# Fitting a minibinder to a bacterial PIN family toxin

The binder covers a target surface made mostly of loops, together with the ends of two helices and a little strand. This patch mixes aromatic side chains, charged groups and exposed backbone. It belongs to a putative bacterial toxin-antitoxin system toxin component of the PIN family.

Target sequence: MSGLQFSPLLITPDTNVLVSGGTISPGAPSQIIDVWREGRLDFALSPPILNEVGDVLSRPYFKNRVGWSDKTIAKYVNELKEGSYIFPGTTSISVTFDPDDNMLFSTAIEAGVSYIVSGDLKHVVPIREFEGIKVVSPSEFVSKVLRINKST

The starting design is a 92-residue minibinder that meets the target with its first and third helices.

Starting sequence: MDPHVLQVYQDATEMYSQVLKIFDEDPERLFGKFGDDKIKIGDNYKELMKLIEDAKKDDTAENRQKVFRQYKKFKIALFKWVNKYEEDEKKQ

Predicted starting complex, target first:
């Protein structure tokens, strides 16, 4: 089945992009989610990433600020799961000293994505490239890769 | 017809043609193991072709978006089966 092509870009967004993009008003994360919902961008995700999205959204202070019920959270996590390419996210990778970064990069490597899109400007984005995968911020991805010029 | 919808049509028909060829090569074994996957891929393909025809007849942003969303569903169904199929072939 070597003839399958991924016409849209395939990316792995980090947990922060998935949480912010699904719940917060306009910005680069929400634009990324919008393009994905439109079928113009493909996500590669994993159970560890999906579990973390659910866990973050279930924290009391997120629930209080966003106002999402458990039912709404479950619906969003299921939308991500059903609308994405799911990989195990368990490949052993030594990319940083932070174990939480490993699941992000493991998923991206397993999928062979073009980009990791991360809100972690201090620890993840400075990596810039890992094993042919480019690492960018949400604003860089929107402006330079998706080339959405009317976000401001 | 929108050029991106045309590209989806061309790519999806080629992908589905390859699925049919694979199942035709060993139909008893593959339908026995992956019949539900084949049905799901086929159902998603049929819906995609219907939405492409709708977008051809009435080329609106809404109809294009329906095509792109359904194409994603079709690709994901295909991806799930391909992973199972390739793993099974390693065990043959």
């Amino acid at each position: 089945m070597s003839g399958l092509q991924f016409s849209p870009l395939l990316i792995t967004p980090d947990t922060n992009v998935l949480v912010s993009g699904g719940t917060i008003s306009p910005g680069a994360p929400s634009q990324i989610i919008d393009v994905w919902r439109e079928g113009r961008l493909d996500f590669a995700l994993s159970p560890p990433i999906l579990n973390e999205v659910g866990d973050v959204l279930s924290r009391p202070y997120f629930k209080n600020r966003v106002g999402w019920s458990d039912k709404t959270i479950a619906k969003y996590v299921n939308e991500l799961k059903e609308g994405s390419y799911i990989f195990p996210g368990t490949t052993s990778i030594s990319v940083t000293f932070d174990p939480d970064d490993n699941m992000l990069f493991s998923t991206a490597i397993e999928a062979g994505v073009s980009y990791i899109v991360s809100g972690d400007l201090k620890h993840v984005v400075p990596i810039r490239e890992f094993e042919g995968i480019k690492v960018v911020s949400p604003s860089e991805f929107v402006s330079k890769v998706l080339r959405i010029n009317k976000s401001t | 017809m929108d050029p991106h919808v045309l590209q989806v049509y061309q790519d999806a028909t080629e992908m589905y043609s390859q699925v049919l060829k694979i199942f035709d090569e060993d139909p008893e074994r593959l339908f026995g193991k992956f019949g539900d996957d084949k049905i799901k891929i086929g159902d998603n393909y049929k819906e995609l072709m219907k939405l492409i025809e709708d977008a051809k007849k009435d080329d609106t942003a809404e109809n294009r978006q329906k095509v792109f969303r359904q194409y994603k569903k079709f690709k994901i169904a295909l991806f799930k089966w391909v992973n199972k199929y390739e793993e099974d072939e390693k065990k043959q």

Every structure and effect described here is predicted, and none rests on a binding measurement. Each round mutates the parent sequence, meaning the best design so far, and is compared with it.

## Round 1: positions 68 and 69

Mutating binder phenylalanine 68 to isoleucine and arginine 69 to histidine makes computed binding go down. Both sit in helix 3, where Phe68 rests against target Gly39 and Arg40, and Arg69 grazes target Arg37 and Glu38.

The variant cannot be placed reliably on the target, so its contacts are unknown. Branched isoleucine may cover this loop less well than a flat ring, but either mutation could be responsible. The starting design remains the parent sequence.

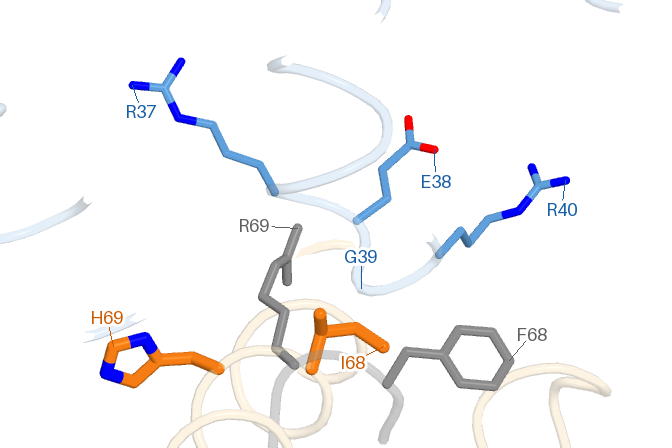
Binder phenylalanine 68 to isoleucine and arginine 69 to histidine, with old side chains in gray, new ones in orange, and target Arg37, Glu38, Gly39 and Arg40 in blue. In every panel, a dashed line is a polar contact in that particular model; the discussion ignores those that don't recur across predictions.

## Round 2: positions 18 and 79

With glutamine 18 to valine and phenylalanine 79 to leucine, the binder underperforms in silico. In the parent sequence, Gln18 of helix 1 touches target Met1, while Phe79 of helix 3 lies against target Tyr85 and Phe87.

No dependable binding mode emerges for the variant. Leucine is hydrophobic but lacks a broad face to set against those aromatic rings, which may account for the loss, although Val18 could contribute. Neither mutation is kept.

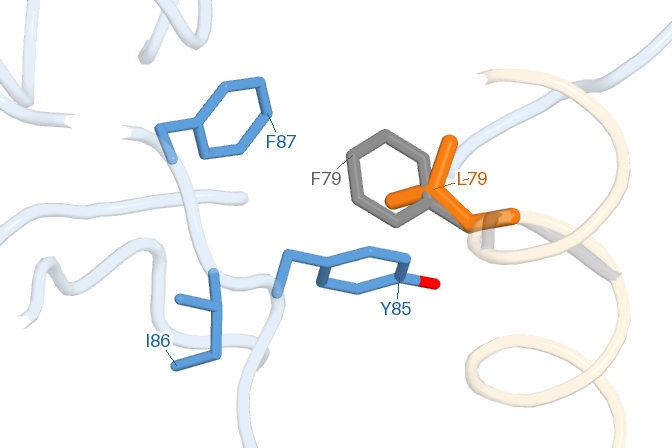
Binder phenylalanine 79 to leucine, overlaid on the parent's pose, with target Tyr85, Ile86 and Phe87.

## Round 3: position 75

Changing binder lysine 75 to arginine makes computed binding go up. From helix 3, Lys75 forms a salt bridge with target Asp42. Arg75 preserves that bridge, adds a hydrogen bond to target Tyr85 and leans on target Pro8.

Arginine ends in a flat, positively charged group with several hydrogen bond donors, which probably lets it serve the acid and the tyrosine at once. Arg75 joins the parent sequence.

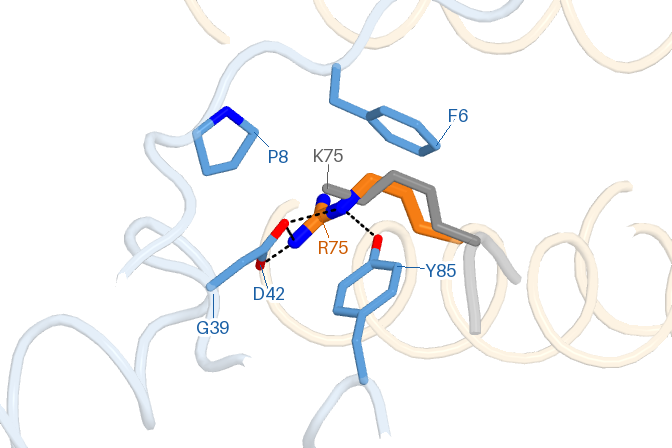
Binder lysine 75 to arginine, with target Phe6, Pro8, Gly39, Asp42 and Tyr85.

## Round 4: positions 11 and 72

Aspartate 11 to phenylalanine, paired with lysine 72 to glutamate, is predicted to be very harmful to the binder. Asp11 in helix 1 has no lasting contact with the target. Lys72 in helix 3 hydrogen bonds to the backbone of target Trp36 and lies against target Gly39 and Gly83.

The variant's position is uncertain. Glutamate cannot replace lysine as a hydrogen bond donor, and it would bring negative charge near target Asp42. That is a plausible cause, though the effect of Phe11 is not separated from it. Both mutations are discarded.

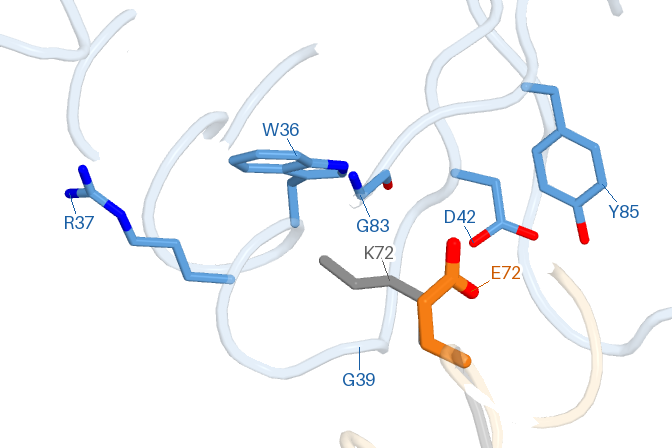
Binder lysine 72 to glutamate, overlaid on the parent's pose, with target Trp36, Arg37, Gly39, Asp42, Gly83 and Tyr85.

## Round 5: positions 15 and 79

The binder receives methionine 15 to threonine and phenylalanine 79 to valine, and computed binding goes down sharply. In the current parent sequence, Met15 of helix 1 touches target Phe6, and Phe79 still meets target Tyr85 and Phe87.

No trustworthy complex is obtained. Both replacements are shorter and branch close to the backbone, so they may reach the target's rings poorly while also making the helices less stable. The parent sequence stands.

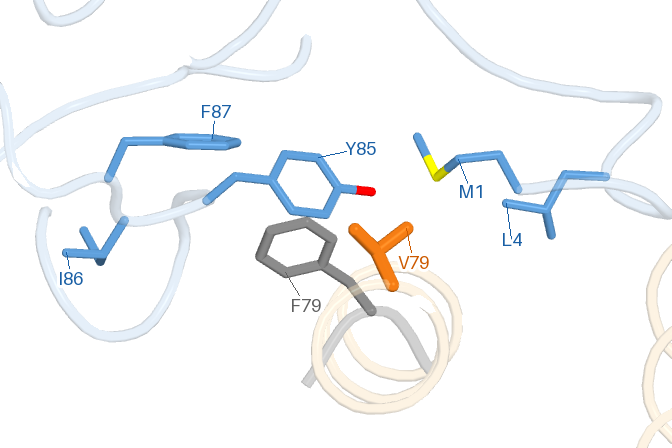
Binder phenylalanine 79 to valine, with target Met1, Leu4, Tyr85, Ile86 and Phe87.

## Round 6: position 7

With glutamine 7 to tryptophan, the binder underperforms in silico by a wide margin. Gln7 in helix 1 makes no consistent target contact, and the variant has no reliable placement. The contacts therefore do not explain the loss. The parent sequence retains Gln7.

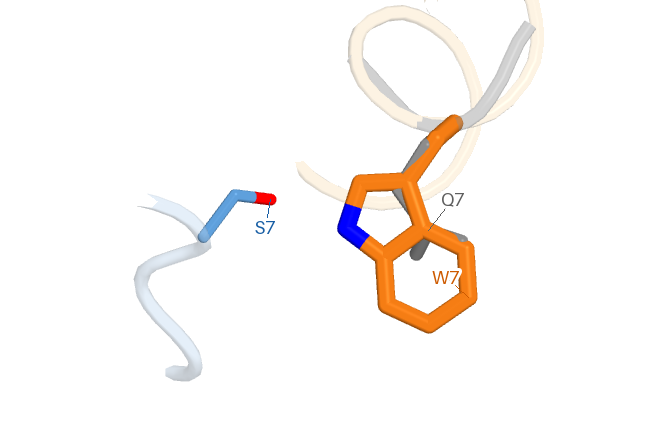
Binder glutamine 7 to tryptophan, overlaid on the parent's pose, with target Ser7.

## Round 7: positions 72 and 78

Mutating binder lysine 72 to arginine and leucine 78 to phenylalanine is predicted to be strongly harmful. Lys72 bonds to the backbone of target Trp36 beside target Gly39 and Gly83, while Leu78, further along helix 3, touches target Leu4.

The new contacts cannot be assigned with confidence. Charge and hydrophobic character are preserved, so extra bulk at either position may be the problem. The pair is dropped.

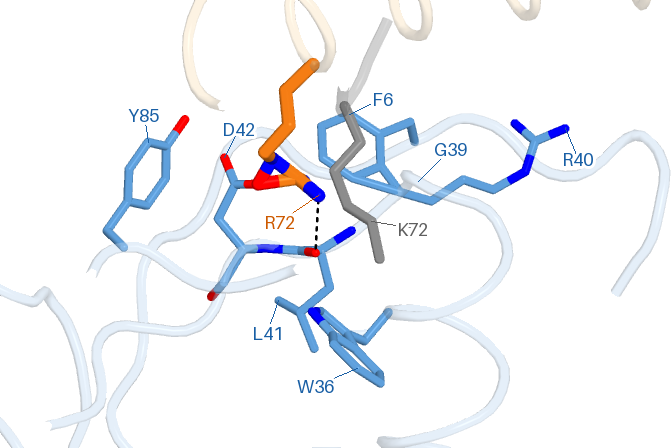
Binder lysine 72 to arginine, with target Phe6, Trp36, Gly39, Arg40, Leu41, Asp42 and Tyr85.

## Round 8: positions 75 and 78

Arginine 75 to leucine and leucine 78 to proline, both in binder helix 3, send computed binding far down. Arg75 engages target Pro8, Asp42 and Tyr85, and Leu78 meets target Leu4. The variant finds no clear binding mode.

Leucine can supply neither the salt bridge nor the side-chain hydrogen bond, and proline tends to break a helix. Either could be enough to explain the result, and neither is carried forward.

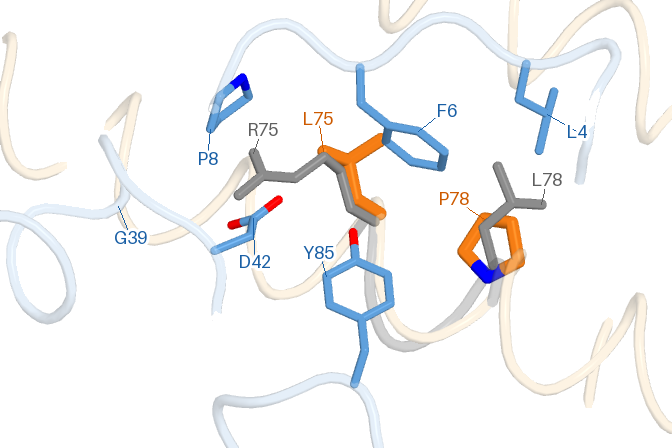
Binder arginine 75 to leucine and leucine 78 to proline, overlaid on the parent's pose, with target Leu4, Phe6, Pro8, Gly39, Asp42 and Tyr85.

## Round 9: position 15

Changing binder methionine 15 to leucine is predicted to be harmless, with no clear benefit. Met15 rests on target Phe6, whereas Leu15 only brushes target Gly3 and Leu4. Elsewhere, binder Gln65 gains a contact with target Glu38.

These changes may offset each other, and leucine suits a helix better than the threonine of round 5. Methionine itself appears dispensable, but without a gain the parent sequence keeps it.

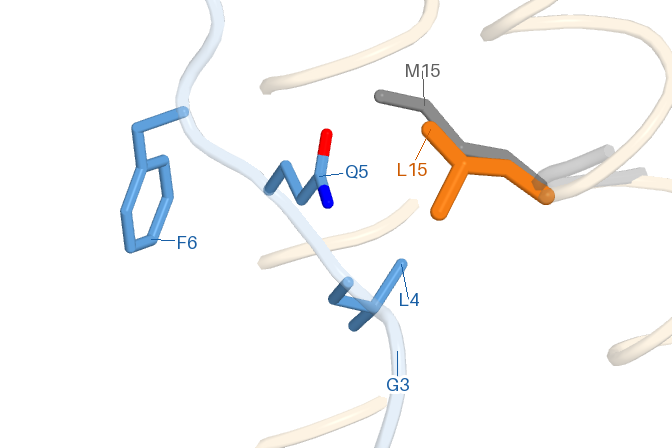
Binder methionine 15 to leucine, with target Gly3, Leu4, Gln5 and Phe6.

## Round 10: position 75

With arginine 75 to leucine as its only mutation, the binder greatly underperforms in silico. Arg75 reaches target Pro8, Asp42 and Tyr85, while the Leu75 variant cannot be positioned dependably.

This isolates one half of round 8 and shows that a large predicted loss needs no proline. Arginine fares best here, lysine less well and leucine poorly, which suggests a need for positive charge opposite target Asp42, ideally with extra hydrogen bonding. Arg75 stays.

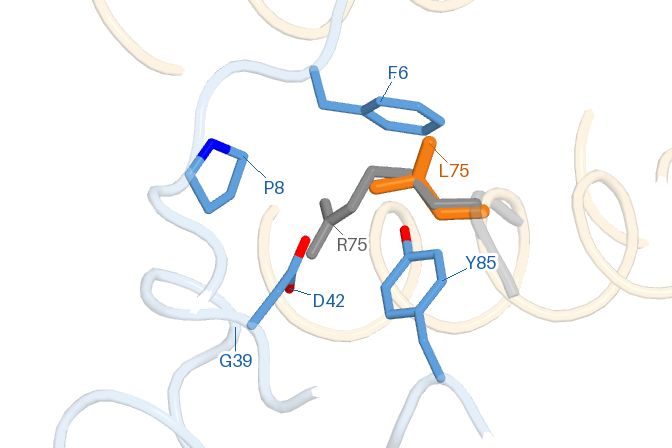
Binder arginine 75 to leucine, overlaid on the parent's pose, with target Phe6, Pro8, Gly39, Asp42 and Tyr85.

## Round 11: positions 7 and 68

With glutamine 7 to tryptophan and phenylalanine 68 to histidine, the binder outperforms the parent sequence in silico. Its pose shifts, and Trp7 lies against target Phe6 and Ser7, where Gln7 had no stable partner. His68 keeps the contact that Phe68 made with target Arg40, but not the one with target Gly39. Binder Arg75 gains a hydrogen bond to that glycine's backbone and now also presses against target Tyr85.

In the same parent sequence, Trp7 alone was predicted to be very harmful, so its effect seems to depend on position 68. Perhaps the smaller, more polar histidine permits a pose in which tryptophan finds an aromatic partner. His68 is untested alone, so the gain belongs to the pair, and both enter the parent sequence.

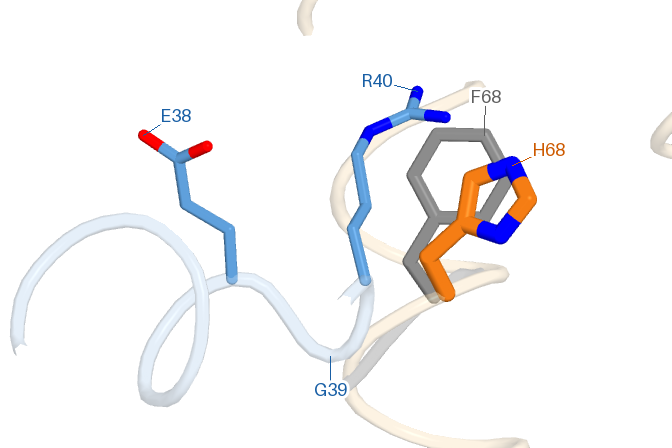
Binder phenylalanine 68 to histidine, with target Glu38, Gly39 and Arg40.

## Round 12: positions 19 and 81

Mutating binder valine 19 to phenylalanine and tryptophan 81 to phenylalanine is predicted to be helpful. Neither position 19 in helix 1 nor position 81 in helix 3 holds a persistent target contact, in the parent sequence or the variant.

The contacts offer no explanation, though better packing within the binder is one possibility. Both mutations are carried forward, with their separate contributions unknown.

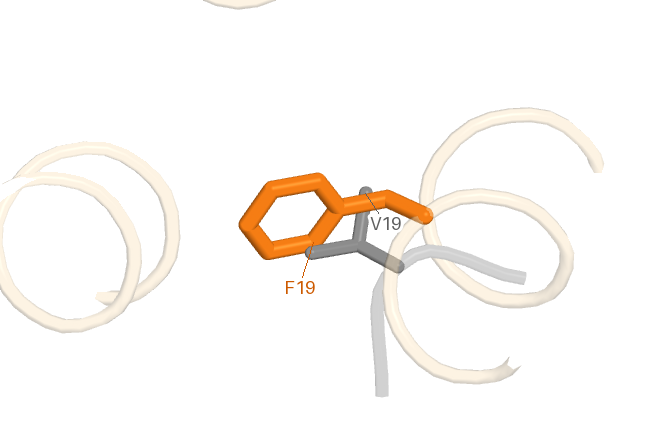
Binder valine 19 to phenylalanine, with no target residue near enough to be drawn.

## Round 13: position 6

Binder leucine 6 to phenylalanine leaves computed binding about level. Neither side chain engages the target consistently from this helix 1 position, so the ring probably has little to add or disturb. The parent sequence keeps Leu6.

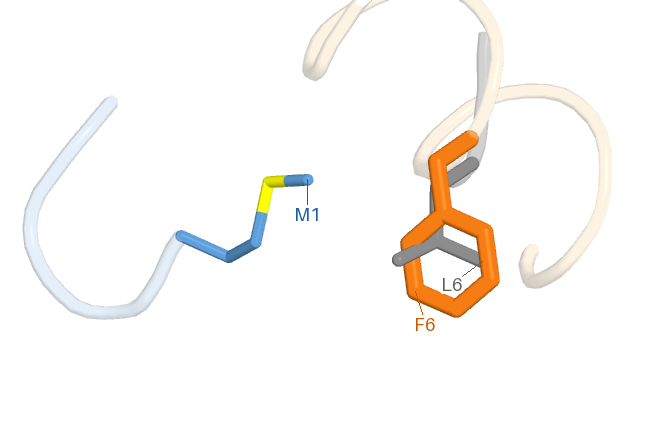
Binder leucine 6 to phenylalanine, with target Met1.

## Round 14: positions 76 and 79

When the binder takes isoleucine 76 to glutamine and phenylalanine 79 to tyrosine, computed binding goes down steeply. On helix 3, Ile76 covers target Gly83, Ser84 and Tyr85, and Phe79 continues that nonpolar patch over target Tyr85 and Phe87.

The variant's placement is unresolved. Both mutations add polar groups that may be costly to bury, but their effects cannot be told apart. Both are rejected.

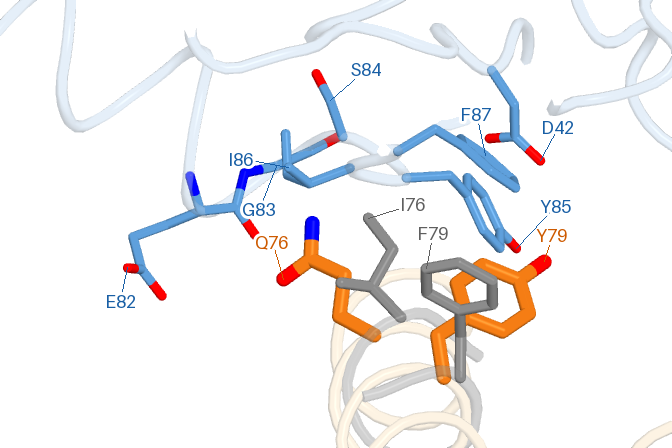
Binder isoleucine 76 to glutamine and phenylalanine 79 to tyrosine, overlaid on the parent's pose, with target Asp42, Glu82, Gly83, Ser84, Tyr85, Ile86 and Phe87.

## Round 15: position 4

Changing binder histidine 4 to lysine is predicted to be very harmful. His4, early in helix 1, sits against target Phe6 and hydrogen bonds to its backbone. Lys4 still touches that residue, but loses the bond and places a positive charge close to target Arg40.

The missing bond and the repulsion probably combine to cause the loss. His4 is retained.

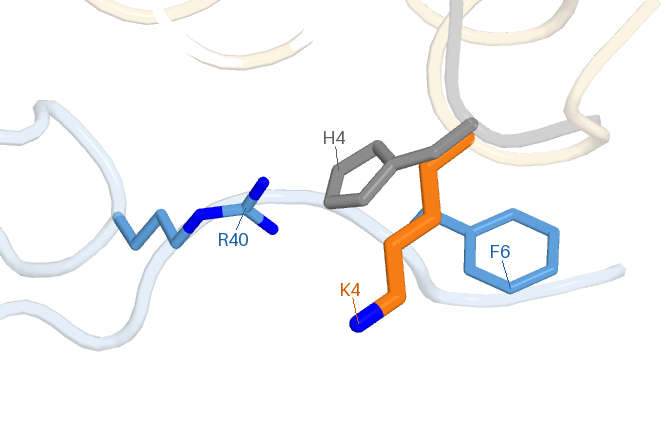
Binder histidine 4 to lysine, with target Phe6 and Arg40.

## Round 16: positions 72 and 79

Carrying lysine 72 to arginine and phenylalanine 79 to tyrosine, the binder underperforms heavily in silico. Arg72 keeps the backbone bond to target Trp36 and the packing against target Trp36 and Gly39, but no longer touches target Gly83. Tyr79 meets target Tyr85 and Phe87, as Phe79 does.

Elsewhere, binder Arg75 regains contact with target Pro8 but loses its bond to the backbone of target Gly39, and binder His4 loses its bond to the backbone of target Phe6. The larger side chains may nudge the binder out of alignment. Each mutation has also appeared in another losing pair, but neither is tested alone. The parent sequence is unchanged.

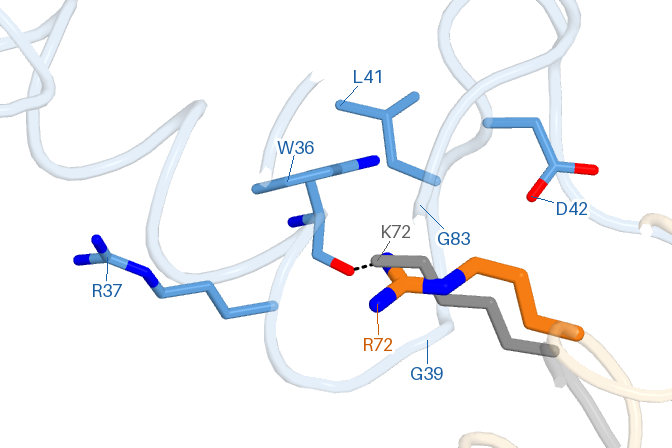
Binder lysine 72 to arginine, with target Trp36, Arg37, Gly39, Leu41, Asp42 and Gly83.

## The resulting design

The best design comes from round 12 and far outperforms the starting sequence in silico, with a confidently predicted interface. It carries glutamine 7 to tryptophan, valine 19 to phenylalanine, phenylalanine 68 to histidine, lysine 75 to arginine and tryptophan 81 to phenylalanine.

Final sequence: MDPHVLWVYQDATEMYSQFLKIFDEDPERLFGKFGDDKIKIGDNYKELMKLIEDAKKDDTAENRQKVHRQYKKFRIALFKFVNKYEEDEKKQ

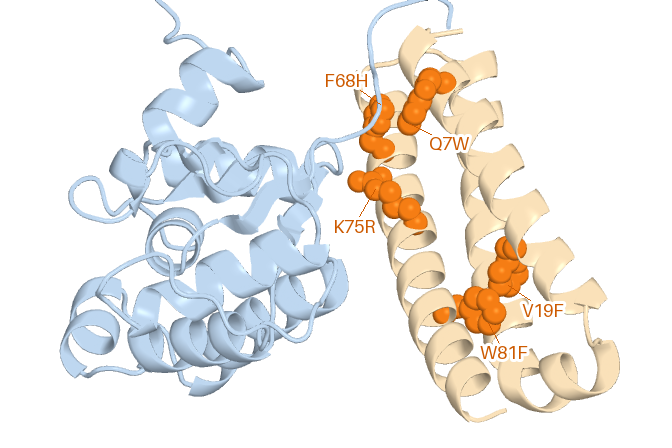
The whole final complex, with the target in pale blue, the binder in pale orange and the side chains that differ from the start as orange spheres.

## What this target wants from a binder

The predictions favor a helix 3 that sets positive hydrogen bond donors beside a nonpolar patch. The clearest preference is arginine at position 75, which pairs with target Asp42 and bonds to target Tyr85 and the Gly39 backbone. Paired mutations suggest keeping lysine at 72 for the backbone of target Trp36, and isoleucine at 76 and phenylalanine at 79 for the surface around target Tyr85 and Phe87. At the edges, binder Gln65 and Arg69 meet target Glu38, and binder Lys80 forms a salt bridge with target Glu82, though their individual value is untested.

On helix 1, binder Pro3, His4 and Trp7 gather around target Phe6. The predictions favor hydrogen-bonding histidine at 4, and tryptophan at 7 only alongside histidine at 68. Away from the interface, they favor phenylalanines at 19 and 81 as a pair.

They most clearly disfavor leucine at binder position 75, lysine at 4, and tryptophan at 7 while Phe68 remains. Less directly, they argue against glutamate or arginine at 72, a polar residue at 76, proline within helix 3, and smaller or hydroxyl-bearing side chains at 79.